The target is heat shock protein 15.

Target sequence: MPQADDSKPRLDKWLWAARFFKTRSLAKQAVEGGKVHYNGARTKPSKEPKVGDLLKIRQGLDDLEVEIVAISEQRRGAPEAQRLYRESDTSIKKREAAAAQRKALRGNSPATAGRPTKKQRRDIRHFHDQNH

Starting antibody Fv, with VH and VL each numbered sequentially: VH: EVQLVQSGAEVKKPGSSVKVSCKASGGSFRNYVYSWVRQAPGQGLEWMGGIVPIYGITNYAQKFQGRVTITADESTSTAYMELSSLRSEDTAVYYCARAVFLYDGADSWGQGTLVTVSS VL: NFMLTQPHSVSESPGKTVTISCTRSSGDSDIRPVYWYQQRPGSAPTTVIYRNDERPSGVPDRFSGSIDSSSNSASLTISGLKTEDEADYYCQSYDVSLLADVFGGGTKLTVL

In silico complex, binder last:
Amino acid sequence: MPQADDSKPRLDKWLWAARFFKTRSLAKQAVEGGKVHYNGARTKPSKEPKVGDLLKIRQGLDDLEVEIVAISEQRRGAPEAQRLYRESDTSIKKREAAAAQRKALRGNSPATAGRPTKKQRRDIRHFHDQNH
Amino acid sequence: EVQLVQSGAEVKKPGSSVKVSCKASGGSFRNYVYSWVRQAPGQGLEWMGGIVPIYGITNYAQKFQGRVTITADESTSTAYMELSSLRSEDTAVYYCARAVFLYDGADSWGQGTLVTVSS
Amino acid sequence: NFMLTQPHSVSESPGKTVTISCTRSSGDSDIRPVYWYQQRPGSAPTTVIYRNDERPSGVPDRFSGSIDSSSNSASLTISGLKTEDEADYYCQSYDVSLLADVFGGGTKLTVL
Repeated sequence: MPQADDSKPRLDKWLWAARFFKTRSLAKQAVEGGKVHYNGARTKPSKEPKVGDLLKIRQGLDDLEVEIVAISEQRRGAPEAQRLYRESDTSIKKREAAAAQRKALRGNSPATAGRPTKKQRRDIRHFHDQNH
Repeated sequence: EVQLVQSGAEVKKPGSSVKVSCKASGGSFRNYVYSWVRQAPGQGLEWMGGIVPIYGITNYAQKFQGRVTITADESTSTAYMELSSLRSEDTAVYYCARAVFLYDGADSWGQGTLVTVSS
Repeated sequence: NFMLTQPHSVSESPGKTVTISCTRSSGDSDIRPVYWYQQRPGSAPTTVIYRNDERPSGVPDRFSGSIDSSSNSASLTISGLKTEDEADYYCQSYDVSLLADVFGGGTKLTVL
């Protein structure tokens, strides 16, 4: 909303802009439902997010741990959204393990089991560097 | 699972400097925060400063500003703390500590390095 | 700028429960998580409570943390006290205005 641009940024909008939730309404509900902890405590949707603040976000069965890196209430593409935060090494490793498990369950050929391609190694390194 | 291994004990004269190292085992050294905390005999923990290698940012406690220099070497996964113009009051165990995020507390502690400042 | 105040010492018998308080001197808007460290004699600190109330892997479930924002305080509670719990305990939080870690003065726990 245009008038909101003159006010303090809101956590529910930030969570939506960062693509943790598909809609602002879902982000608001998650905060009100205790699925989002701000600096280690329950919070409210109107909380002003600040750079360096800590978030723990429940998505499904996983807890994501992120540090706020930039403030925006504009929802753009996934690369831009990922620049708003930095995720902890534990959260990243969990996602990598889940992805590897899904790949193994698809019946990948023996030639690719256990040895990533040169591109896969580069992509994993680049992802870690961006998020650390 | 990470280990922080510090350099050995040192005996120093007043007016000199000491440089303590803290080597982190693990692959993602630059993505963590490394802090230095000291403890004088019989006293509590005192924060000295820290470094965020990925941002290239150092912060120092006001008490130590001008005497402490904290650096990091990504190629060896090692953080360093150098304290200059040593006085007898600087006799302490110096700890390094690691944090996940900038404003986090420690998730890992080094074993400590005794620095004794005496004539 | 704030300080964290802890009692100097507490004591309790094996099997009982003790609570160690950590009170922040200033109640400004940017309250950061509180961390608790255990330091046994002659040893480096170890983290027993992370981000207010989380237990790191390997820490017994008889250790718990809590916060009370109305009193600007945090608490470490140790139930089922054991003699090996005898140690110094420090709380710590971050001061955004100083860009600095702030430690409490420490609490010596004696298990009688």

None of these binders has been made or assayed, and all structures and binding effects are computed predictions.

## Step 1: VH D104Q

VH Asp104, in CDR-H3, only grazes target Leu54, and D104Q replaces it with a longer, neutral amide. Computed binding goes down sharply, so the starting design remains the baseline. The variant cannot be placed reliably on the target. So slight a contact does not explain the loss, although the aspartate may help shape the loop.

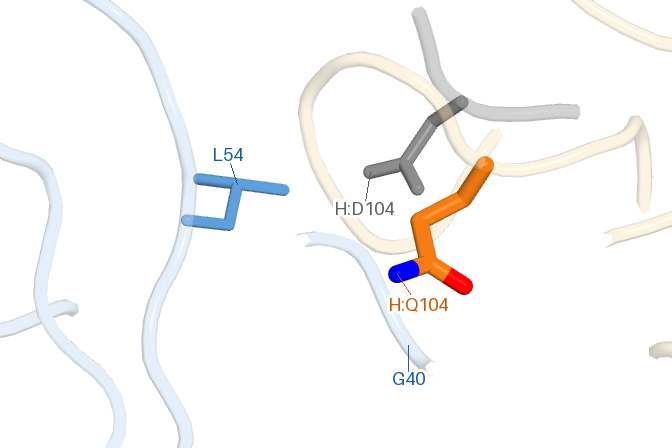
VH D104Q is shown with target Gly40 and Leu54, with the old side chain in gray, the new one in orange and target residues in blue. Here and below, any dashes link polar atoms that lie close in one sampled model; the text follows the consensus of the predictions, so the two can differ.

## Step 2: VH Y103R

VH Tyr103, also in CDR-H3, rests against target Gly52, and Y103R exchanges its ring for a flexible, positively charged side chain. The mutation is predicted to boost binding and enters the baseline.

VH Arg103 lies along target Gly52, Asp53 and Leu54 and forms a salt bridge with Asp53. VL Arg32 gives up its own bridge to that aspartate and meets target Ala41, while VH Ser28 and Asn31 gain hydrogen bonds to target Asp89 and Arg86, respectively. A like-charge approach between VL Glu54 and target Glu65 also disappears. The gain may therefore reflect a wider adjustment as well as the new charge pair.

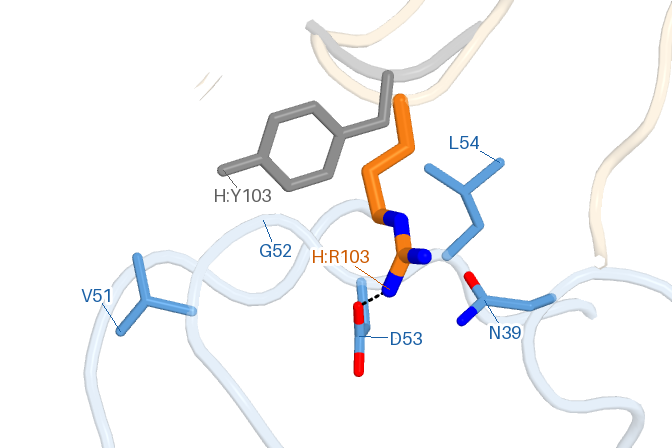
VH Y103R is shown with target Asn39, Val51, Gly52, Asp53 and Leu54.

## Step 3: VH F101M

The CDR-H3 residue VH Phe101 sits among target Leu54, Glu65, Val66, Glu67, Arg86, Glu87 and Ser88. F101M keeps the position hydrophobic but removes the ring. Computed binding falls steeply, and the baseline is kept. No well-defined complex emerges, suggesting that a flexible thioether cannot replace a flat, rigid ring against these target strands.

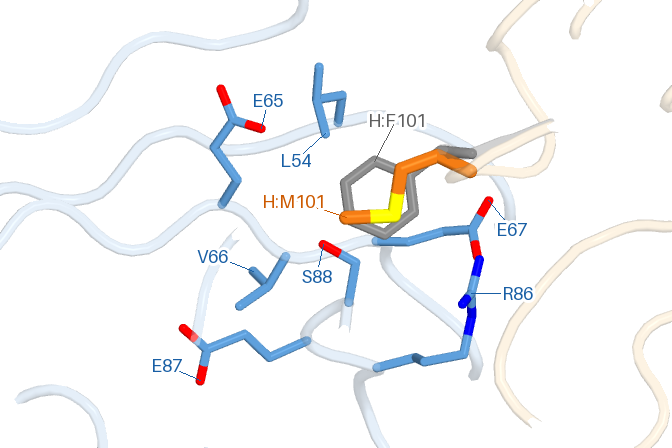
VH F101M is shown with target Leu54, Glu65 to Glu67 and Arg86 to Ser88.

## Step 4: VH L102N

VH Leu102 hydrogen-bonds through its backbone to target Glu67, and L102N gives this CDR-H3 position a polar side chain of similar size. The mutation is predicted to diminish binding greatly and is dropped. The variant's placement is uncertain. Asparagine could make the same backbone bond, so the leucine side chain may matter by holding the loop in position.

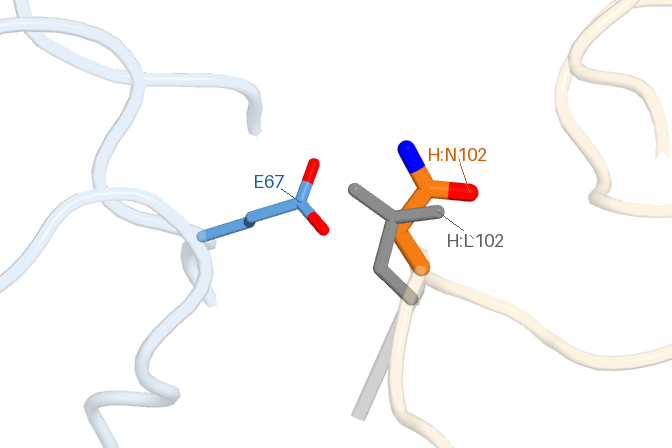
VH L102N is overlaid on the baseline pose beside target Glu67.

## Step 5: VL N52T

In CDR-L2, VL Asn52 hydrogen-bonds to the backbone of target Asn39 and Gly40. N52T substitutes a shorter, branched side chain bearing a hydroxyl. Computed binding is essentially unchanged, and the baseline retains asparagine. VL Thr52 makes no persistent target contact, and VH Arg103 loses its packing against target Leu54. These interactions appear to contribute little overall.

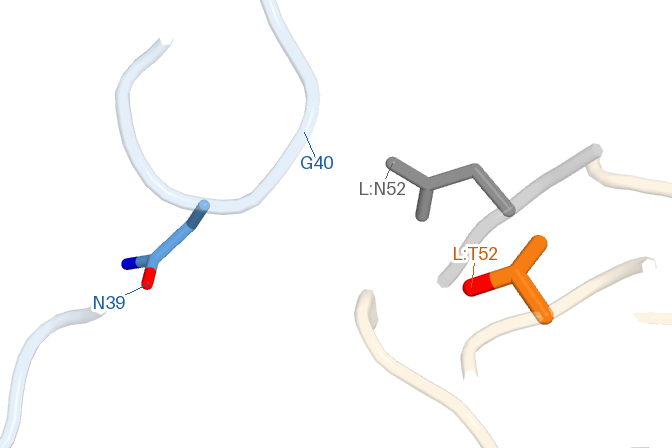
VL N52T is shown with target Asn39 and Gly40.

## Step 6: VH Y55E and VH D104L

Y55E puts an acid in place of VH Tyr55, a CDR-H2 residue lying against target Arg86. D104L makes VH Asp104, which brushes target Leu54, hydrophobic. Together they send computed binding far down, and neither is kept. The pair yields no dependable binding geometry. Loss of the tyrosine's packing could be responsible, as could removal of the aspartate, which would agree with step 1, but the effects cannot be separated.

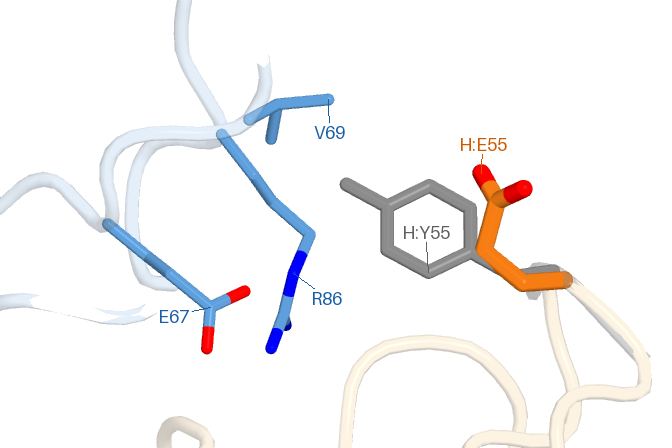
VH Y55E is overlaid on the baseline pose with target Glu67, Val69 and Arg86.

## Step 7: VH F101I

F101I places a β-branched aliphatic side chain where VH Phe101 contacts target Leu54, Glu65 to Glu67 and Arg86 to Ser88. A large drop in computed binding follows, leaving the baseline as it is. The Fv finds no convincing position on the target. As with methionine, hydrophobicity alone seems insufficient, perhaps because isoleucine lacks the ring's reach and flat face.

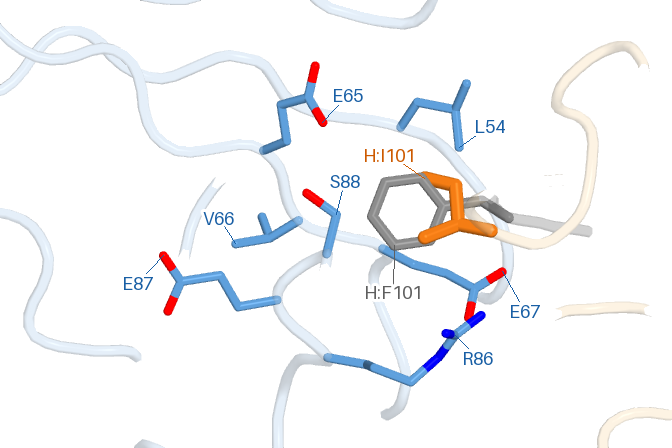
VH F101I is overlaid on the baseline pose among target Leu54, Glu65 to Glu67 and Arg86 to Ser88.

## Step 8: VH F101S and VL R32K

F101S replaces VH Phe101, seated on the target strands around Val66 and Arg86, with a small polar residue. R32K shortens VL Arg32, a CDR-L1 residue touching target Ala41, while preserving its charge. The combination is predicted to diminish binding severely and is not carried forward. New contacts cannot be assigned with confidence. Loss of the ring is a plausible cause given steps 3 and 7, but the lysine is not tested alone.

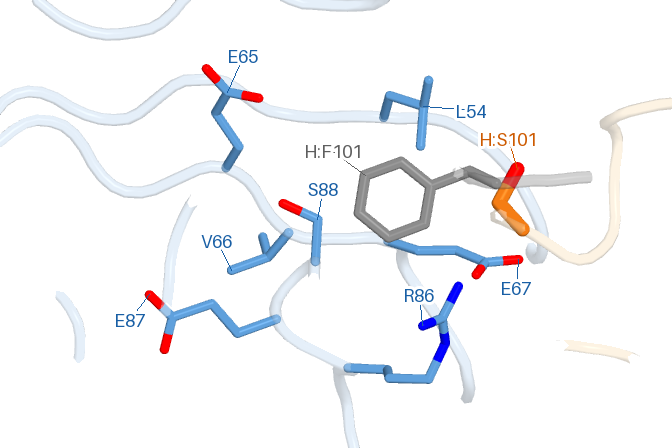
VH F101S is shown with target Leu54, Glu65 to Glu67 and Arg86 to Ser88.

## Step 9: VH V100Y

The backbone of VH Val100, in CDR-H3, hydrogen-bonds to target Arg86. V100Y introduces a much larger, aromatic side chain. Computed binding goes down substantially, so valine stays. No reliable bound arrangement is obtained. The added bulk may crowd the loop, disturbing the backbone bond or the neighbouring VH Phe101.

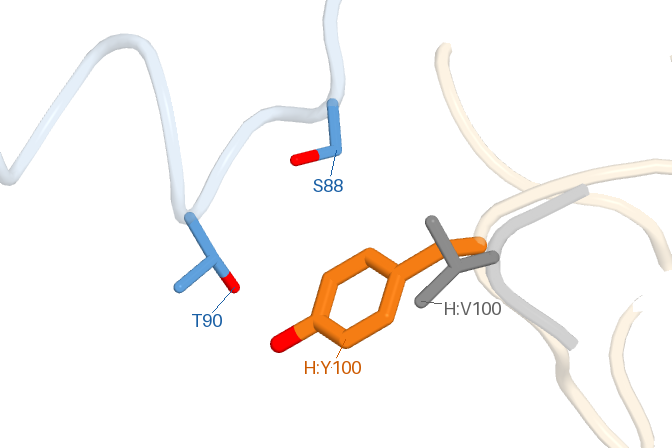
VH V100Y is overlaid on the baseline pose near target Ser88 and Thr90.

## Step 10: VL V96H

VL Val96, in CDR-L3, has no lasting contact with the target, and V96H gives it a longer side chain with a polar ring. Computed binding goes up, and this variant becomes the baseline.

VL His96 lies against target Lys50 and hydrogen-bonds to the backbone of target Val51. Elsewhere, VL Arg51 takes over from VH Arg103 in contacting target Leu54, and VL Asn52 loses its bond to target Gly40. The imidazole probably helps by reaching a target loop that valine leaves unengaged, offering both a packing surface and a hydrogen-bond partner.

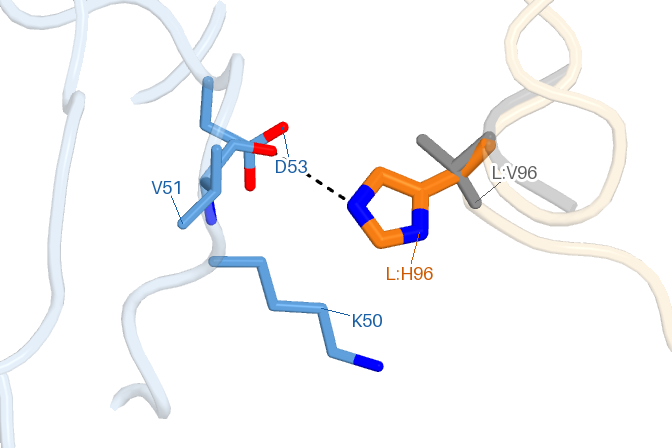
VL V96H is shown with target Lys50, Val51 and Asp53.

## Step 11: VH Y32S

VH Tyr32, in CDR-H1, leans on target Asp89. Y32S retains a hydroxyl but removes the ring. The mutation is predicted to diminish binding, and the baseline stands. VH Ser32 makes only a glancing contact with target Arg86 and is probably too short to supply the packing against target Asp89.

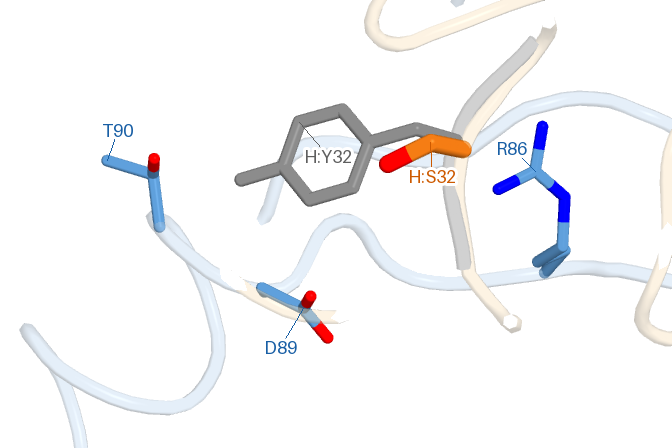
VH Y32S is shown with target Arg86, Asp89 and Thr90.

## Step 12: VH Y32W

Y32W replaces the same VH tyrosine, in contact with target Asp89, with a larger aromatic residue. Computed binding goes down, and tyrosine is retained. VH Trp32 still meets target Asp89, but VH Asn31 loses its hydrogen bond to that residue, and the backbone bond from VH Leu102 to target Glu67 is lost too. The indole seems to fit only at the expense of other contacts.

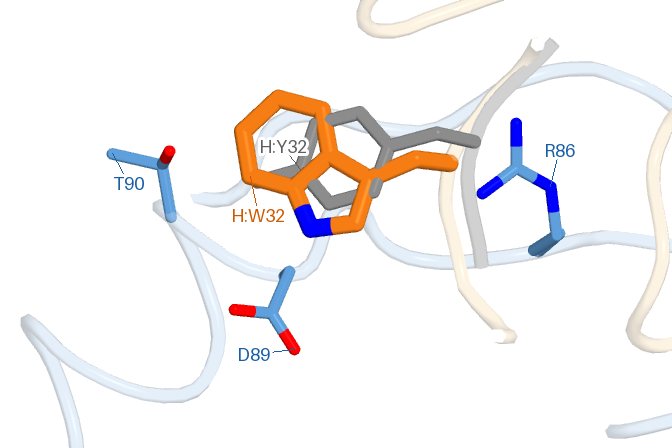
VH Y32W is shown with target Arg86, Asp89 and Thr90.

## Step 13: VH V33A and VH R103Y

V33A trims VH Val33, a CDR-H1 residue in marginal contact with target Arg86. R103Y restores tyrosine in place of VH Arg103, which lies along target Gly52 and Asp53 and forms a salt bridge with the latter. The pair is predicted to boost binding strongly, and both mutations join the baseline.

VH Ala33 still only skims target Arg86, while VH Tyr103 rests on target Gly52 and bonds through its backbone to target Glu67. VH Val52 now reaches target Arg86, VH Ser28 hydrogen-bonds to target Lys93, and VL Asp30 forms a salt bridge with target Lys47. VH Asn31 loses its packing against target Arg86 and its bond to target Asp89, and VL Arg32 leaves target Ala41.

The smaller alanine may let VH settle more closely around target Arg86. Neither mutation is isolated here, however, and because arginine outperforms tyrosine in step 2, the preference at VH position 103 may depend on its surroundings.

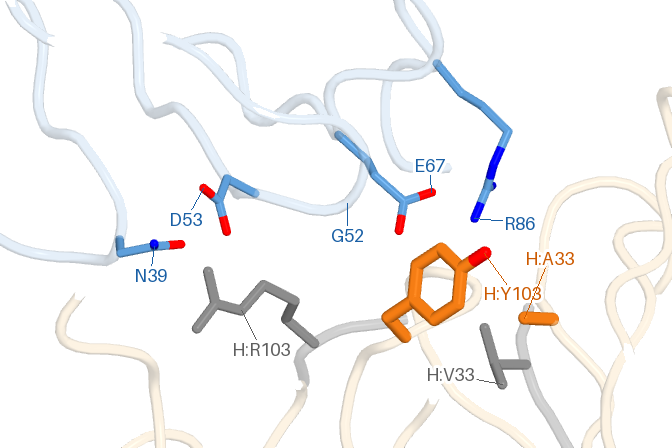
VH R103Y and V33A are shown with target Asn39, Gly52, Asp53, Glu67 and Arg86.

## Step 14: VH F101K

VH Phe101 now contacts target Leu54, Glu65, Val66, Glu67, Arg86 and Ser88, and F101K introduces a positive charge near the two glutamates. Computed binding goes down heavily, so the baseline is unchanged. The variant has no trustworthy placement. Despite its acidic residues, this patch appears to favor a ring against its nonpolar atoms over a flexible charged partner.

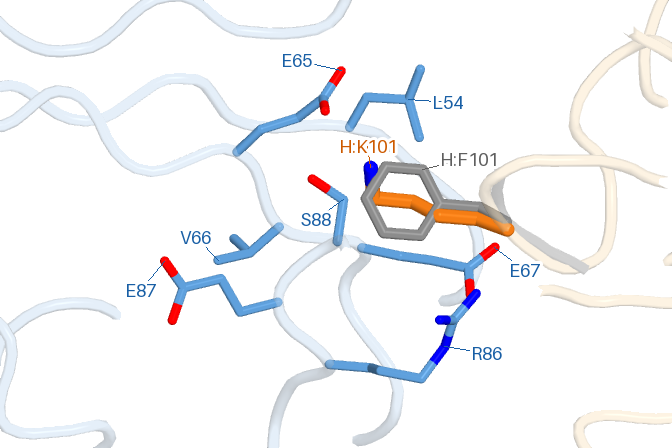
VH F101K is overlaid on the baseline pose among target Leu54, Glu65 to Glu67 and Arg86 to Ser88.

## Resulting design and target preferences

The best variant in the series is that of step 13, with predicted binding far above the starting design. It differs from the start by VH V33A and VL V96H, since VH position 103 has returned to tyrosine.

Final sequence: VH: EVQLVQSGAEVKKPGSSVKVSCKASGGSFRNYAYSWVRQAPGQGLEWMGGIVPIYGITNYAQKFQGRVTITADESTSTAYMELSSLRSEDTAVYYCARAVFLYDGADSWGQGTLVTVSS VL: NFMLTQPHSVSESPGKTVTISCTRSSGDSDIRPVYWYQQRPGSAPTTVIYRNDERPSGVPDRFSGSIDSSSNSASLTISGLKTEDEADYYCQSYDHSLLADVFGGGTKLTVL

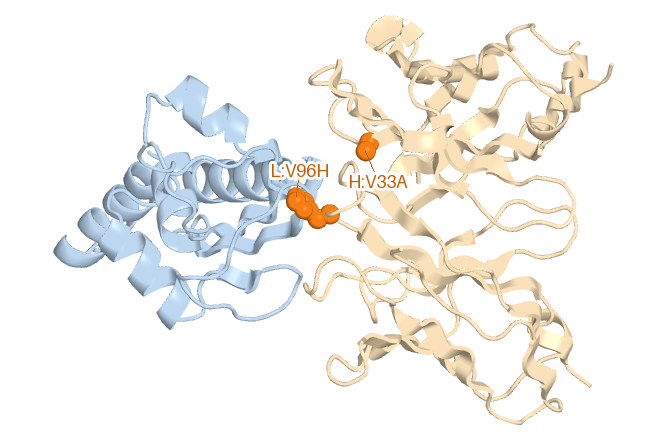
The final complex is shown with the target in pale blue, the Fv in pale orange and the side chains of VH Ala33 and VL His96 as orange spheres.

The predictions favor an interface centered on CDR-H3, with VH Phe101 against the target strands bearing Leu54, Glu65 to Glu67 and Arg86. On either side, the aliphatic VH Val100 and Leu102 make backbone bonds to target Arg86 and Glu67. Tyrosine suits VH position 32, against target Asp89, better than serine or tryptophan. A small VH Ala33 is favored in combination with VH Tyr103, with VH Val52 and Tyr55 packing around target Arg86.

In VL, the predictions favor histidine at position 96, reaching target Lys50 and Val51. The best design also pairs VL Asp30 with target Lys47 and Lys50, VL Arg32 with target Asp53, and VL Arg51 with target Glu65, although these bridges are not tested individually. VL position 52 tolerates threonine.

The changes most clearly disfavored are replacing the VH Phe101 ring with an aliphatic or positively charged side chain, enlarging VH Val100 to tyrosine, making VH Leu102 polar, and removing VH Asp104 despite its minimal contact with the target.